# Design review: a minibinder against a Clostridiaceae PRD domain-containing protein

## The starting design and how it sat

The starting design was a helical minibinder of 76 residues, directed at a PRD domain-containing protein from Clostridiaceae.

Target sequence, possibly one domain of the protein: MEIYERLDILKMAGQISENTYEQVLRIIDYFNEEHLLQINEENGAMFITHLCIALRRMEQKEAIAGMEEEIYQEIRENSYYSRSKETLTHMEQLLGSTIPPEEKGYLMMHLCVLFEKTSAN

Starting binder sequence: VTELIAKLMRQQGGVDEEEAIRLAEEIEREGKGSKLEYLSYAAAVMAMVRNLENAPPETKEALRRLKESFREAMNQ

Backbone model:
Amino acid sequence: MEIYERLDILKMAGQISENTYEQVLRIIDYFNEEHLLQINEENGAMFITHLCIALRRMEQKEAIAGMEEEIYQEIRENSYYSRSKETLTHMEQLLGSTIPPEEKGYLMMHLCVLFEKTSAN
Amino acid sequence: VTELIAKLMRQQGGVDEEEAIRLAEEIEREGKGSKLEYLSYAAAVMAMVRNLENAPPETKEALRRLKESFREAMNQ
């Protein structure tokens, strides 16, 4: 399965709007251009899917429970924490909106994993 | 790690609790990925499960396919 096929299915299934679909395409291009990181199914299926769902919740003004501190501590201890935090700020600039705190924790988790999987160390 | 996944499940409240429990047991028993990688997998599965319940019936199989392909990503 291709990462773009995943996006198409999410849109056709009503899980994301056309606006969200385009926002995620811009984010994928951002990683390719600024991080020299081609997001694909192997490294980014979970990140892209959760991002899509989070952006849809933000459009609908739907709140979720925030991440518990003990879980967030795993993120804070990750080697890619600082890079992921900076990246999330750039993503907010691309989106033109602030990501709610309850969504940030999960997106930080996925970003740390994305950088882990693509650094090939 | 099982305890952290259980916390995620408690926060999310889930129709697919059995799958989340199976993932927690797999992580602890097999050690296949990093701790954070398995937490991210559990988070994505739970997010998908919530949306599957509200999805149009004709789209549920395609969405189930998206969820199941997460396992392929974990095998790398």
């Amino acid at each position: 399965m291709e990462i773009y096929e995943r996006l198409d299915i999410l849109k056709m299934a009503g899980q994301i709007s056309e606006n969200t679909y385009e926002q995620v395409l811009r984010i994928i291009d951002y990683f390719n251009e600024e991080h020299l990181l081609q997001i694909n199914e192997e490294n980014g299926a979970m990140f892209i899917t959760h991002l899509c769902i989070a952006l849809r919740r933000m459009e609908q003004k739907e709140a979720i429970a925030g991440m518990e501190e003990e879980i967030y501590q795993e993120i804070r201890e990750n080697s890619y924490y600082s890079r992921s935090k900076e990246t999330l700020t750039h993503m907010e600039q691309l989106l033109g909106s602030t990501i709610p705190p309850e969504e940030k924790g999960y997106l930080m988790m996925h970003l740390c994993v994305l950088f882990e999987k693509t650094s090939a160390n | 790690v099982t305890e952290l996944i259980a916390k995620l499940m408690r926060q999310q409240g889930g129709v697919d609790e059995e799958e989340a429990i199976r993932l927690a047991e797999e992580i602890e028993r097999e050690g296949k990925g990093s701790k954070l990688e398995y937490l991210s997998y559990a988070a994505a599965v739970m997010a998908m499960v919530r949306n599957l319940e509200n999805a149009p019936p004709e789209t549920k199989e395609a969405l189930r396919r998206l969820k199941e392909s997460f396992r392929e990503a974990m095998n790398q």

All structures and binding outcomes here were computed, and none was measured. Residues belong to the binder unless marked as the target's.

Helix 1 laid Leu4 and Leu8 against target Glu70, Ile71, Glu74 and Tyr106. Helix 3 formed the middle of the interface, running from Leu36, beside target Ile75 and Met109, past target Met46 to Asn51, beside target Gln15 and Ile53. Helix 4 set Leu66 against target Ile9 and Leu10, and Phe70 against target Ala45 and Met46. Lys7, Lys35, Glu37 and Arg50 made salt bridges with target Glu70, Glu74, Lys117 and Glu62, respectively.

## Helix 1 and the patch around target Ile53

The first candidate, L8M/R10I/Q76R, brought no appreciable predicted change from the starting design, which remained the running best. Met8 covered target Ile71 and Tyr106 as leucine had, and Arg76 rested on target Glu42 without forming a salt bridge. Position 10 had no lasting contact in either form.

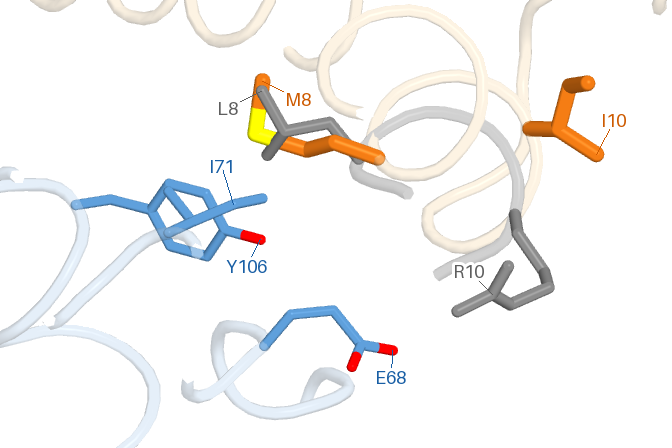
L8M and R10I with target Glu68, Ile71 and Tyr106, showing old side chains in gray, new ones in orange and target residues in blue. Throughout, dashed lines are the polar contacts of just the one model drawn; the description keeps to bonds found in a majority of the models.

With A47E/N51R/T59H installed, the design was predicted to be a superior binder and became the running best. Ala47 had only grazed target His50 and Ile53, whereas the longer glutamate lay against both and paired with target Arg57. Arg51 and His59 kept their predecessors' partners, although Arg50 and Arg51 both sat near the positive charge of target Arg57. The new salt bridge was a plausible source of the gain, but was not tested alone.

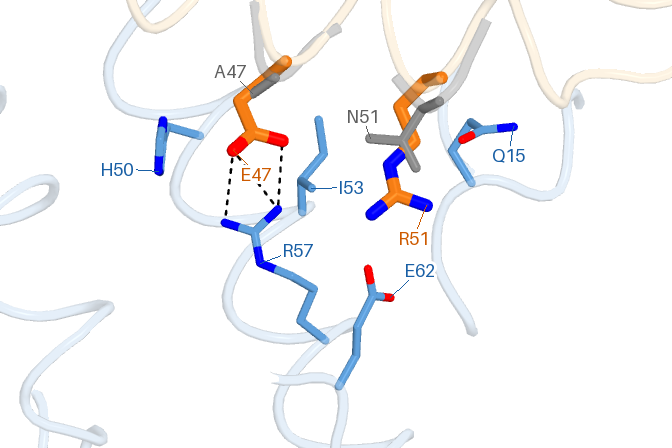
N51R and A47E with target Gln15, His50, Ile53, Arg57 and Glu62.

## Helix 4 and the target loop around Gly66

Judged against the running best, the F70L variant's modelled hold was firmer, and the edit was carried forward. Leucine kept target Ala45 and Met46 but gave up the ring's contacts with target Arg6 and Thr49. Meanwhile Ser40 reached target Val113, and Glu47 hydrogen-bonded to target His50. The smaller side chain may have let helix 3 settle more comfortably.

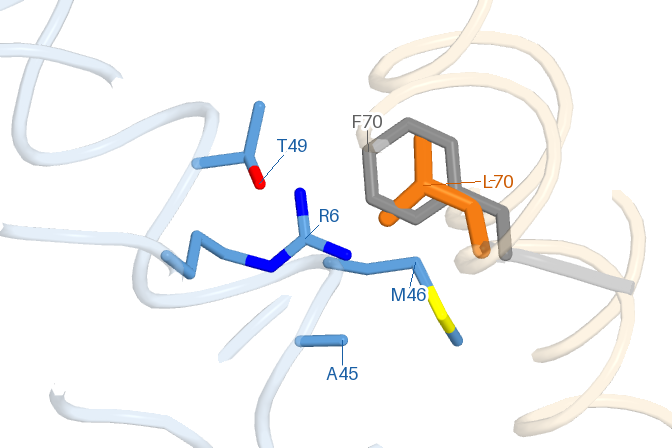
F70L with target Arg6, Ala45, Met46 and Thr49.

When it came to Q11R/A73L, predicted binding stayed about where it was, and the pair was not kept. Arg11 retained glutamine's hydrogen bond to the backbone of target Gly66 and added a salt bridge to target Glu68. Leu73 touched target Glu41 but lost alanine's backbone hydrogen bond to target Lys117. Gains and losses may have cancelled.

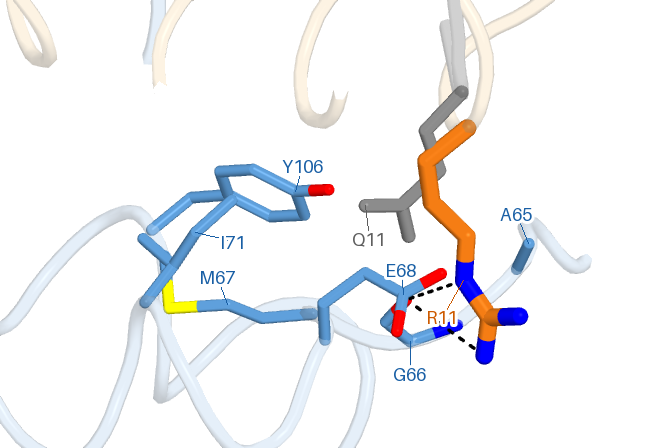
Q11R with target Ala65, Gly66, Met67, Glu68, Ile71 and Tyr106.

When introduced into this binder, L39I/L66M/S69P severely impaired predicted binding and was dropped. Ile39 reached target Met109, but Met66 lost the backbone hydrogen bond to target Arg6, and Pro69 lost serine's bond to target Glu41. Proline lacks the amide hydrogen that a helix relies on, so distortion of helix 4 was a likely contributor.

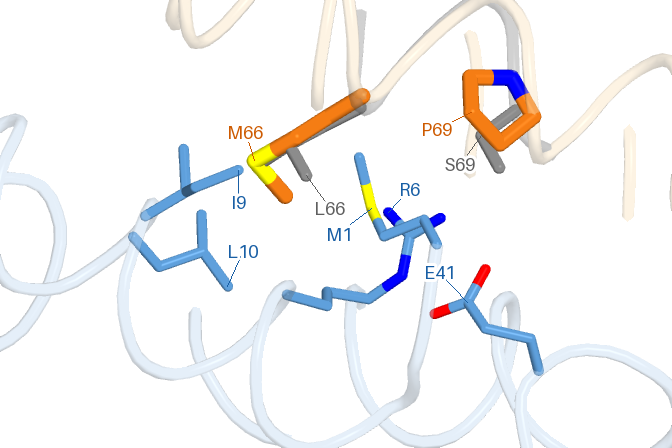
L66M and S69P with target Met1, Arg6, Ile9, Leu10 and Glu41.

## Helix 1 along the target's acidic edge

K7E/H59I/Q76R was a predicted regression from the running best and was set aside. Lys7 had paired with target Glu70, and glutamate broke that bridge while bringing negative charge to an acidic surface, a probable penalty. Ile59 kept target Ala13 but lost target Met12, and Arg76 again simply lay against target Glu42.

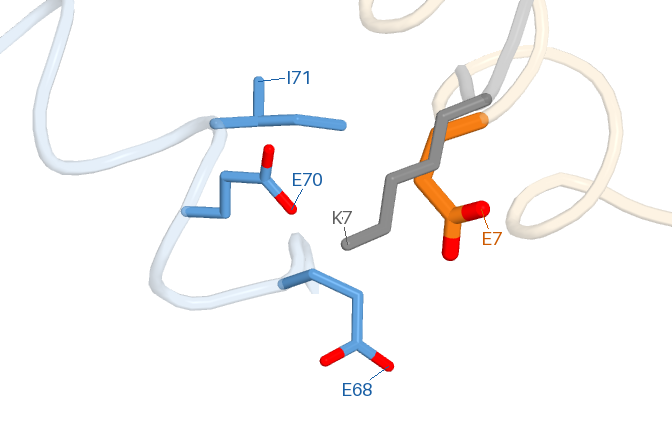
K7E with target Glu68, Glu70 and Ile71.

With L8M/Q12N/R51L/R65M installed, the design was computed to be a roughly equivalent binder, and the running best stood. Met8 and Asn12 engaged target Tyr106, and Leu51 kept target Gln15 and Ile53 while removing a positive charge near target Arg56. Met65, however, gave up the salt bridge to target Glu5, which may have offset any benefit.

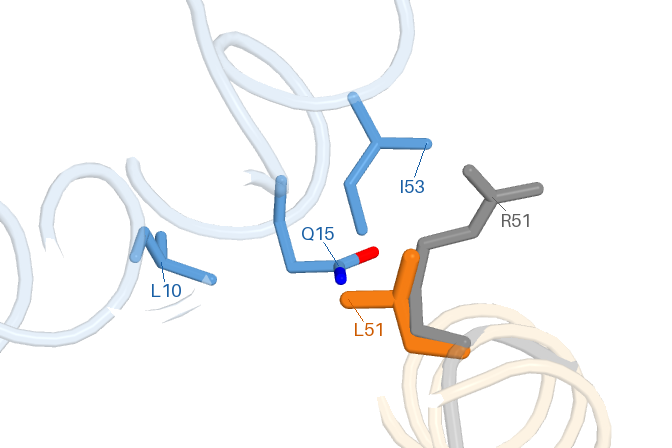
R51L with target Leu10, Gln15 and Ile53.

Against the running best, the T2V/Q11R/Q12V/S40A variant's predicted hold was firmer, and all four edits were kept. Arg11 again bridged to target Glu68, and Val12 rested on target Tyr106, which glutamine had only brushed. Ala40 met target Met109 and Val113 as serine had, but without a hydroxyl against those nonpolar groups. Position 2 stayed off the interface. Because Q11R had earlier appeared in a neutral pair, it could not take the credit alone.

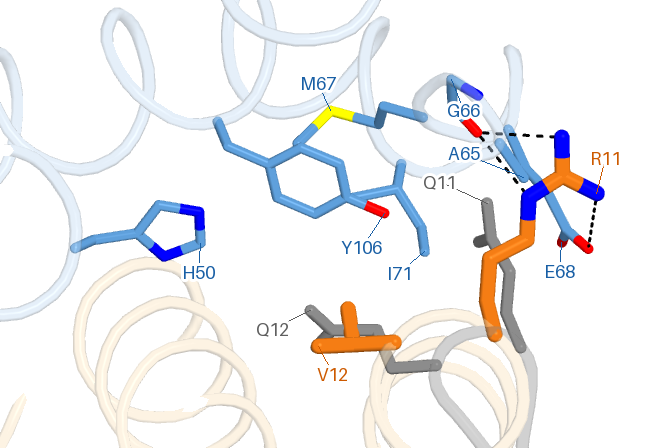
Q11R and Q12V with target His50, Ala65 to Glu68, Ile71 and Tyr106.

## Charged and nonpolar contacts across the binding face

As for K35S/E47S, predicted binding got far worse, and both edits were discarded. Ser35 no longer reached target Glu74. Ser47 kept target Ile53 but lost target His50 and the bridge to target Arg57. Short, neutral side chains apparently could not replace the reach and charge of the originals.

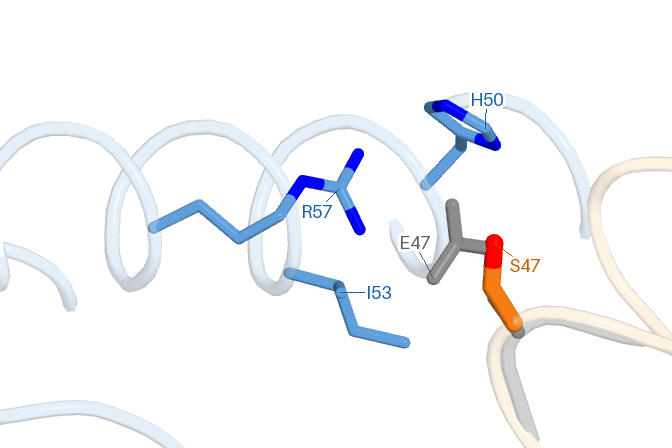
E47S with target His50, Ile53 and Arg57.

Introduced alone, R11Y impaired modelled binding, so arginine stayed. Tyrosine still lay against target Glu68, but the salt bridge, the contact with target Ala65 and the hydrogen bond to target Gly66 disappeared. This stretch seemed to suit a flexible, positive hydrogen-bond donor better than a ring.

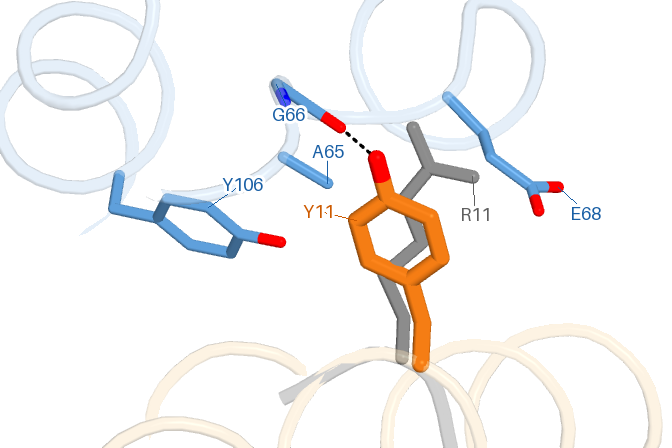
R11Y with target Ala65, Gly66, Glu68 and Tyr106.

K7R/E37A/L39I/L70I was a computed regression and was not adopted. Arg7 kept the bridge to target Glu70 but not to target Glu68, and Ala37 lost the bridge to target Lys117. Ile39 settled against target Ile71 and Met109, while Ile70 only skimmed target Ala45 and Met46. Isoleucine's branch near the backbone may have fitted poorly at position 70, though the lost charge pairs could equally have been responsible.

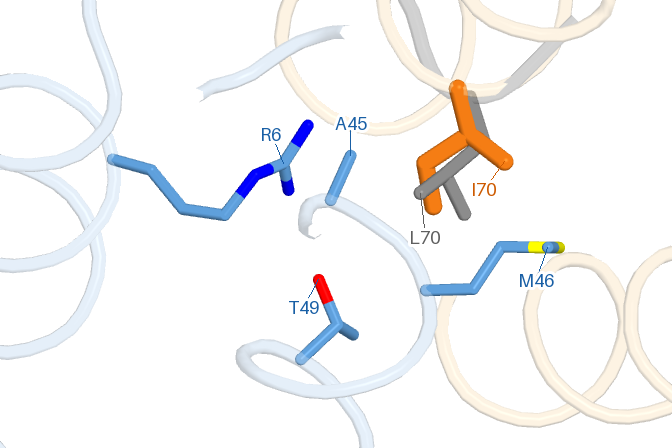
L70I with target Arg6, Ala45, Met46 and Thr49.

With K35I installed, the binder was predicted to be about equivalent, and lysine was retained. Isoleucine lost the salt bridge but still touched target Glu74, and Leu36 gained target Glu74 and Ile75. That bridge therefore looked dispensable when packing survived. By inference, the large K35S/E47S penalty came from position 47, from lost packing at position 35, or from both.

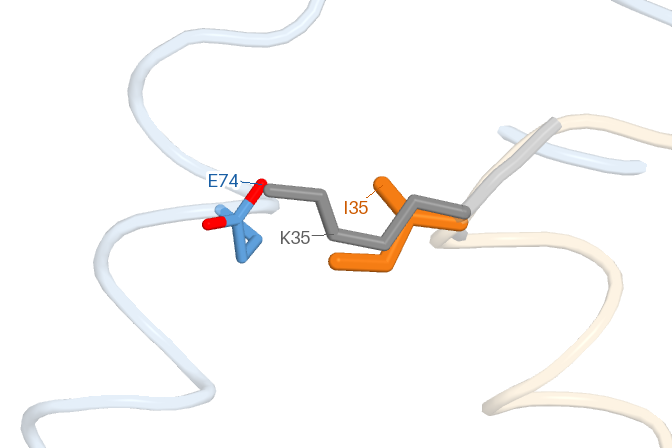
K35I with target Glu74.

Judged against the running best, the R11K/H59E/L66I variant's expected hold was looser, and it was dropped. Lys11 preserved the bridge to target Glu68 but not the hydrogen bond to target Gly66, hinting that arginine offered more than charge. Glu59 lost target Met12. Ile66 kept all of leucine's partners, so its contacts offered no explanation.

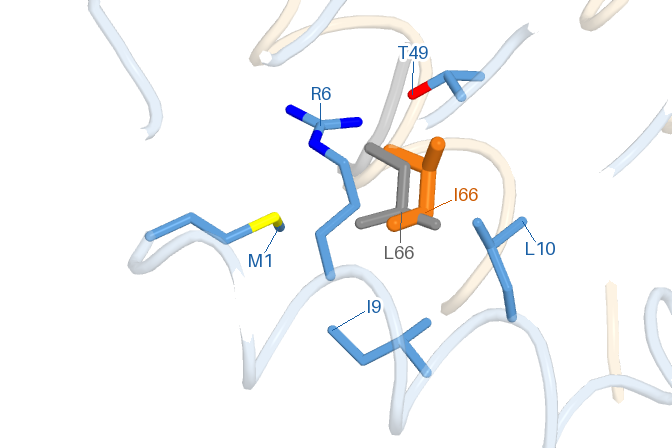
L66I with target Met1, Arg6, Ile9, Leu10 and Thr49.

In the case of L36P/L70F, predicted binding got much worse, and neither edit was kept. Leu36 had nestled against target Asn78, Met109 and Val113, which proline scarcely reached. Phe70 regained target Arg6 and Thr49, but reversed an edit that had helped on its own. Both changes probably contributed.

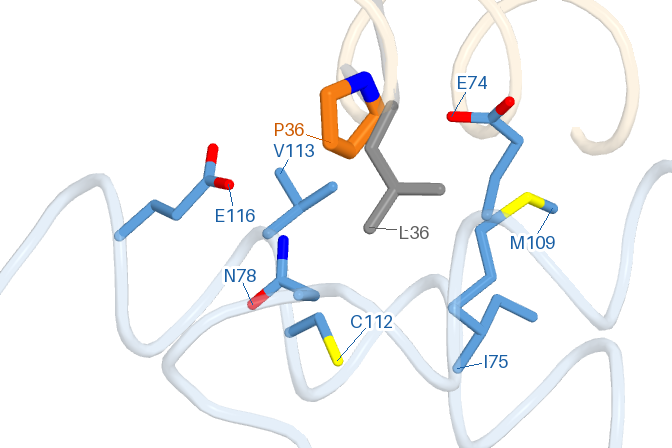
L36P with target Glu74, Ile75, Asn78, Met109, Cys112, Val113 and Glu116.

## The rim and the surface around target Tyr106

When introduced together, R10M/R50K improved predicted binding and gave the new running best. Position 10 still had no stable partner. Lys50 lost arginine's bridge to target Glu62 and remained near target Arg57. The contacts did not explain this gain.

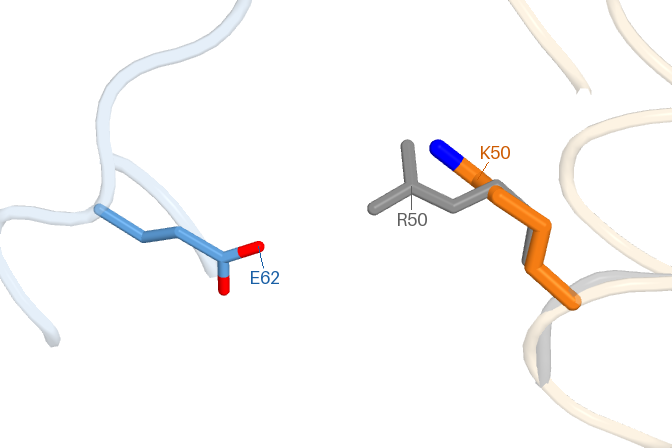
R50K with target Glu62.

V1M/A73L was a predicted regression and was set aside. Binder position 1 made no lasting contact either way. Leu73 exchanged the backbone hydrogen bond to target Lys117 for contact with target Glu41 and Glu42, while Gln76 came away from target Glu42. That trade may have been unfavorable here.

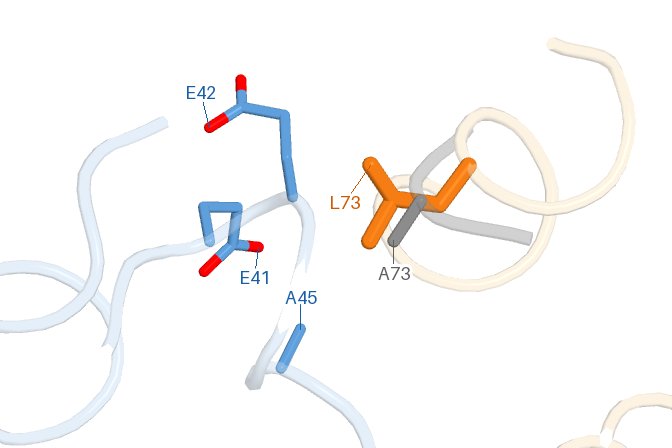
A73L with target Glu41, Glu42 and Ala45.

With K67L installed, the design was modelled as an inferior binder, so lysine stayed. Neither side chain held on to the target, yet Arg65 lost target Met1 and Ala73 lost its bond to target Lys117. The effect was presumably indirect, perhaps a shift of helix 4.

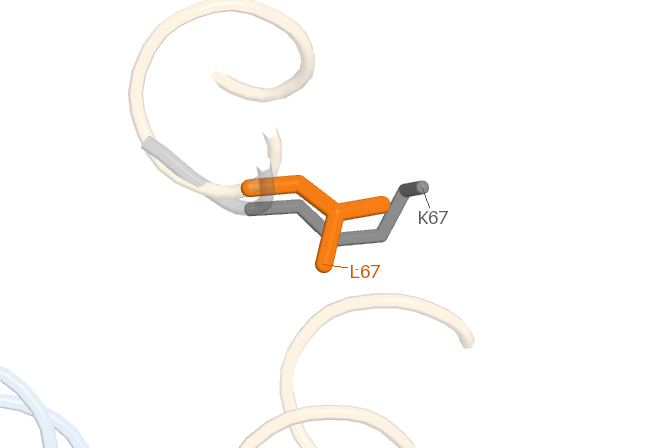
K67L, with no target residue near enough to be drawn.

Against the running best, the V12F/L39Y/A73L variant's predicted hold was firmer, and its edits were kept. Phe12 extended beyond target Tyr106 to target His50 and Ile64, and Tyr39 lay against target Ile71 and Met109, which leucine had hardly reached. Leu73 made the same exchange as before. Arg11 gained a hydrogen bond to target Tyr106, while Lys7 lost its bridge to target Glu70. Since A73L had appeared in neutral and poorer candidates, the aromatic rings were the likelier cause, though neither was isolated.

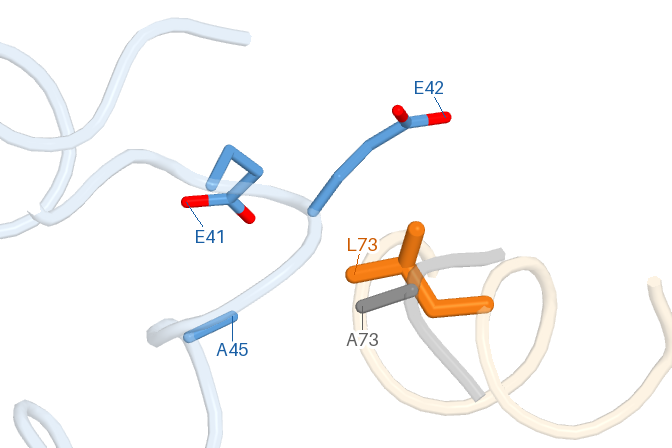
A73L with target Glu41, Glu42 and Ala45.

## The whole interface

That candidate was the best overall, predicted to bind far better than the start, with a confidently modelled interface. It carried T2V/R10M/Q11R/Q12F/L39Y/S40A/A47E/R50K/N51R/T59H/F70L/A73L.

Final binder sequence: VVELIAKLMMRFGGVDEEEAIRLAEEIEREGKGSKLEYYAYAAAVMEMVKRLENAPPEHKEALRRLKESLRELMNQ

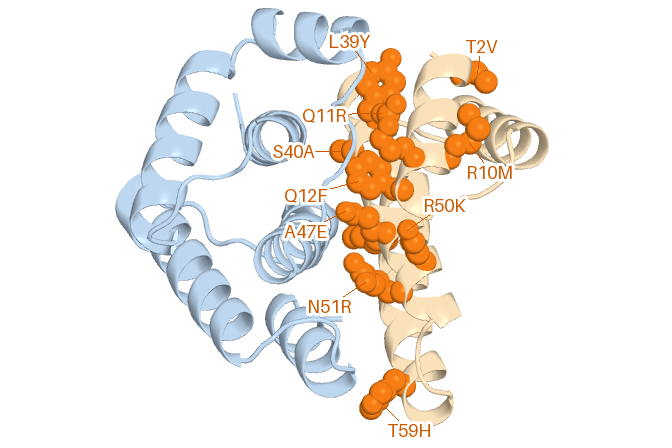
The whole final complex, with the target in pale blue, the binder in pale orange and side chains that differ from the start as orange spheres.

On helix 1, the predictions favored positive side chains at positions 7 and 11, facing the acidic edge around target Glu68, with arginine preferred at 11. They also favored a design with aromatic rings at 12 and 39, covering target Tyr106, Ile71 and Met109. On helix 3, the favored pattern included leucine at 36, a small residue at 40, and glutamates at 37 and 47 opposite target Lys117 and Arg57. Position 35 accepted lysine or isoleucine. On helix 4, His59 and Leu66 covered the target's first helix, and leucine was preferred to phenylalanine at 70. Only the comparisons at 11, 35, 67 and 70 had support from single edits, so the rest remained inferences.

The predictions disfavored tyrosine at 11 and leucine at 67, along with candidates that put proline at 36 or 69, an acid at 7, or serines at both 35 and 47. Extra contacts alone were an unreliable guide, since some favored edits gave up packing or a salt bridge.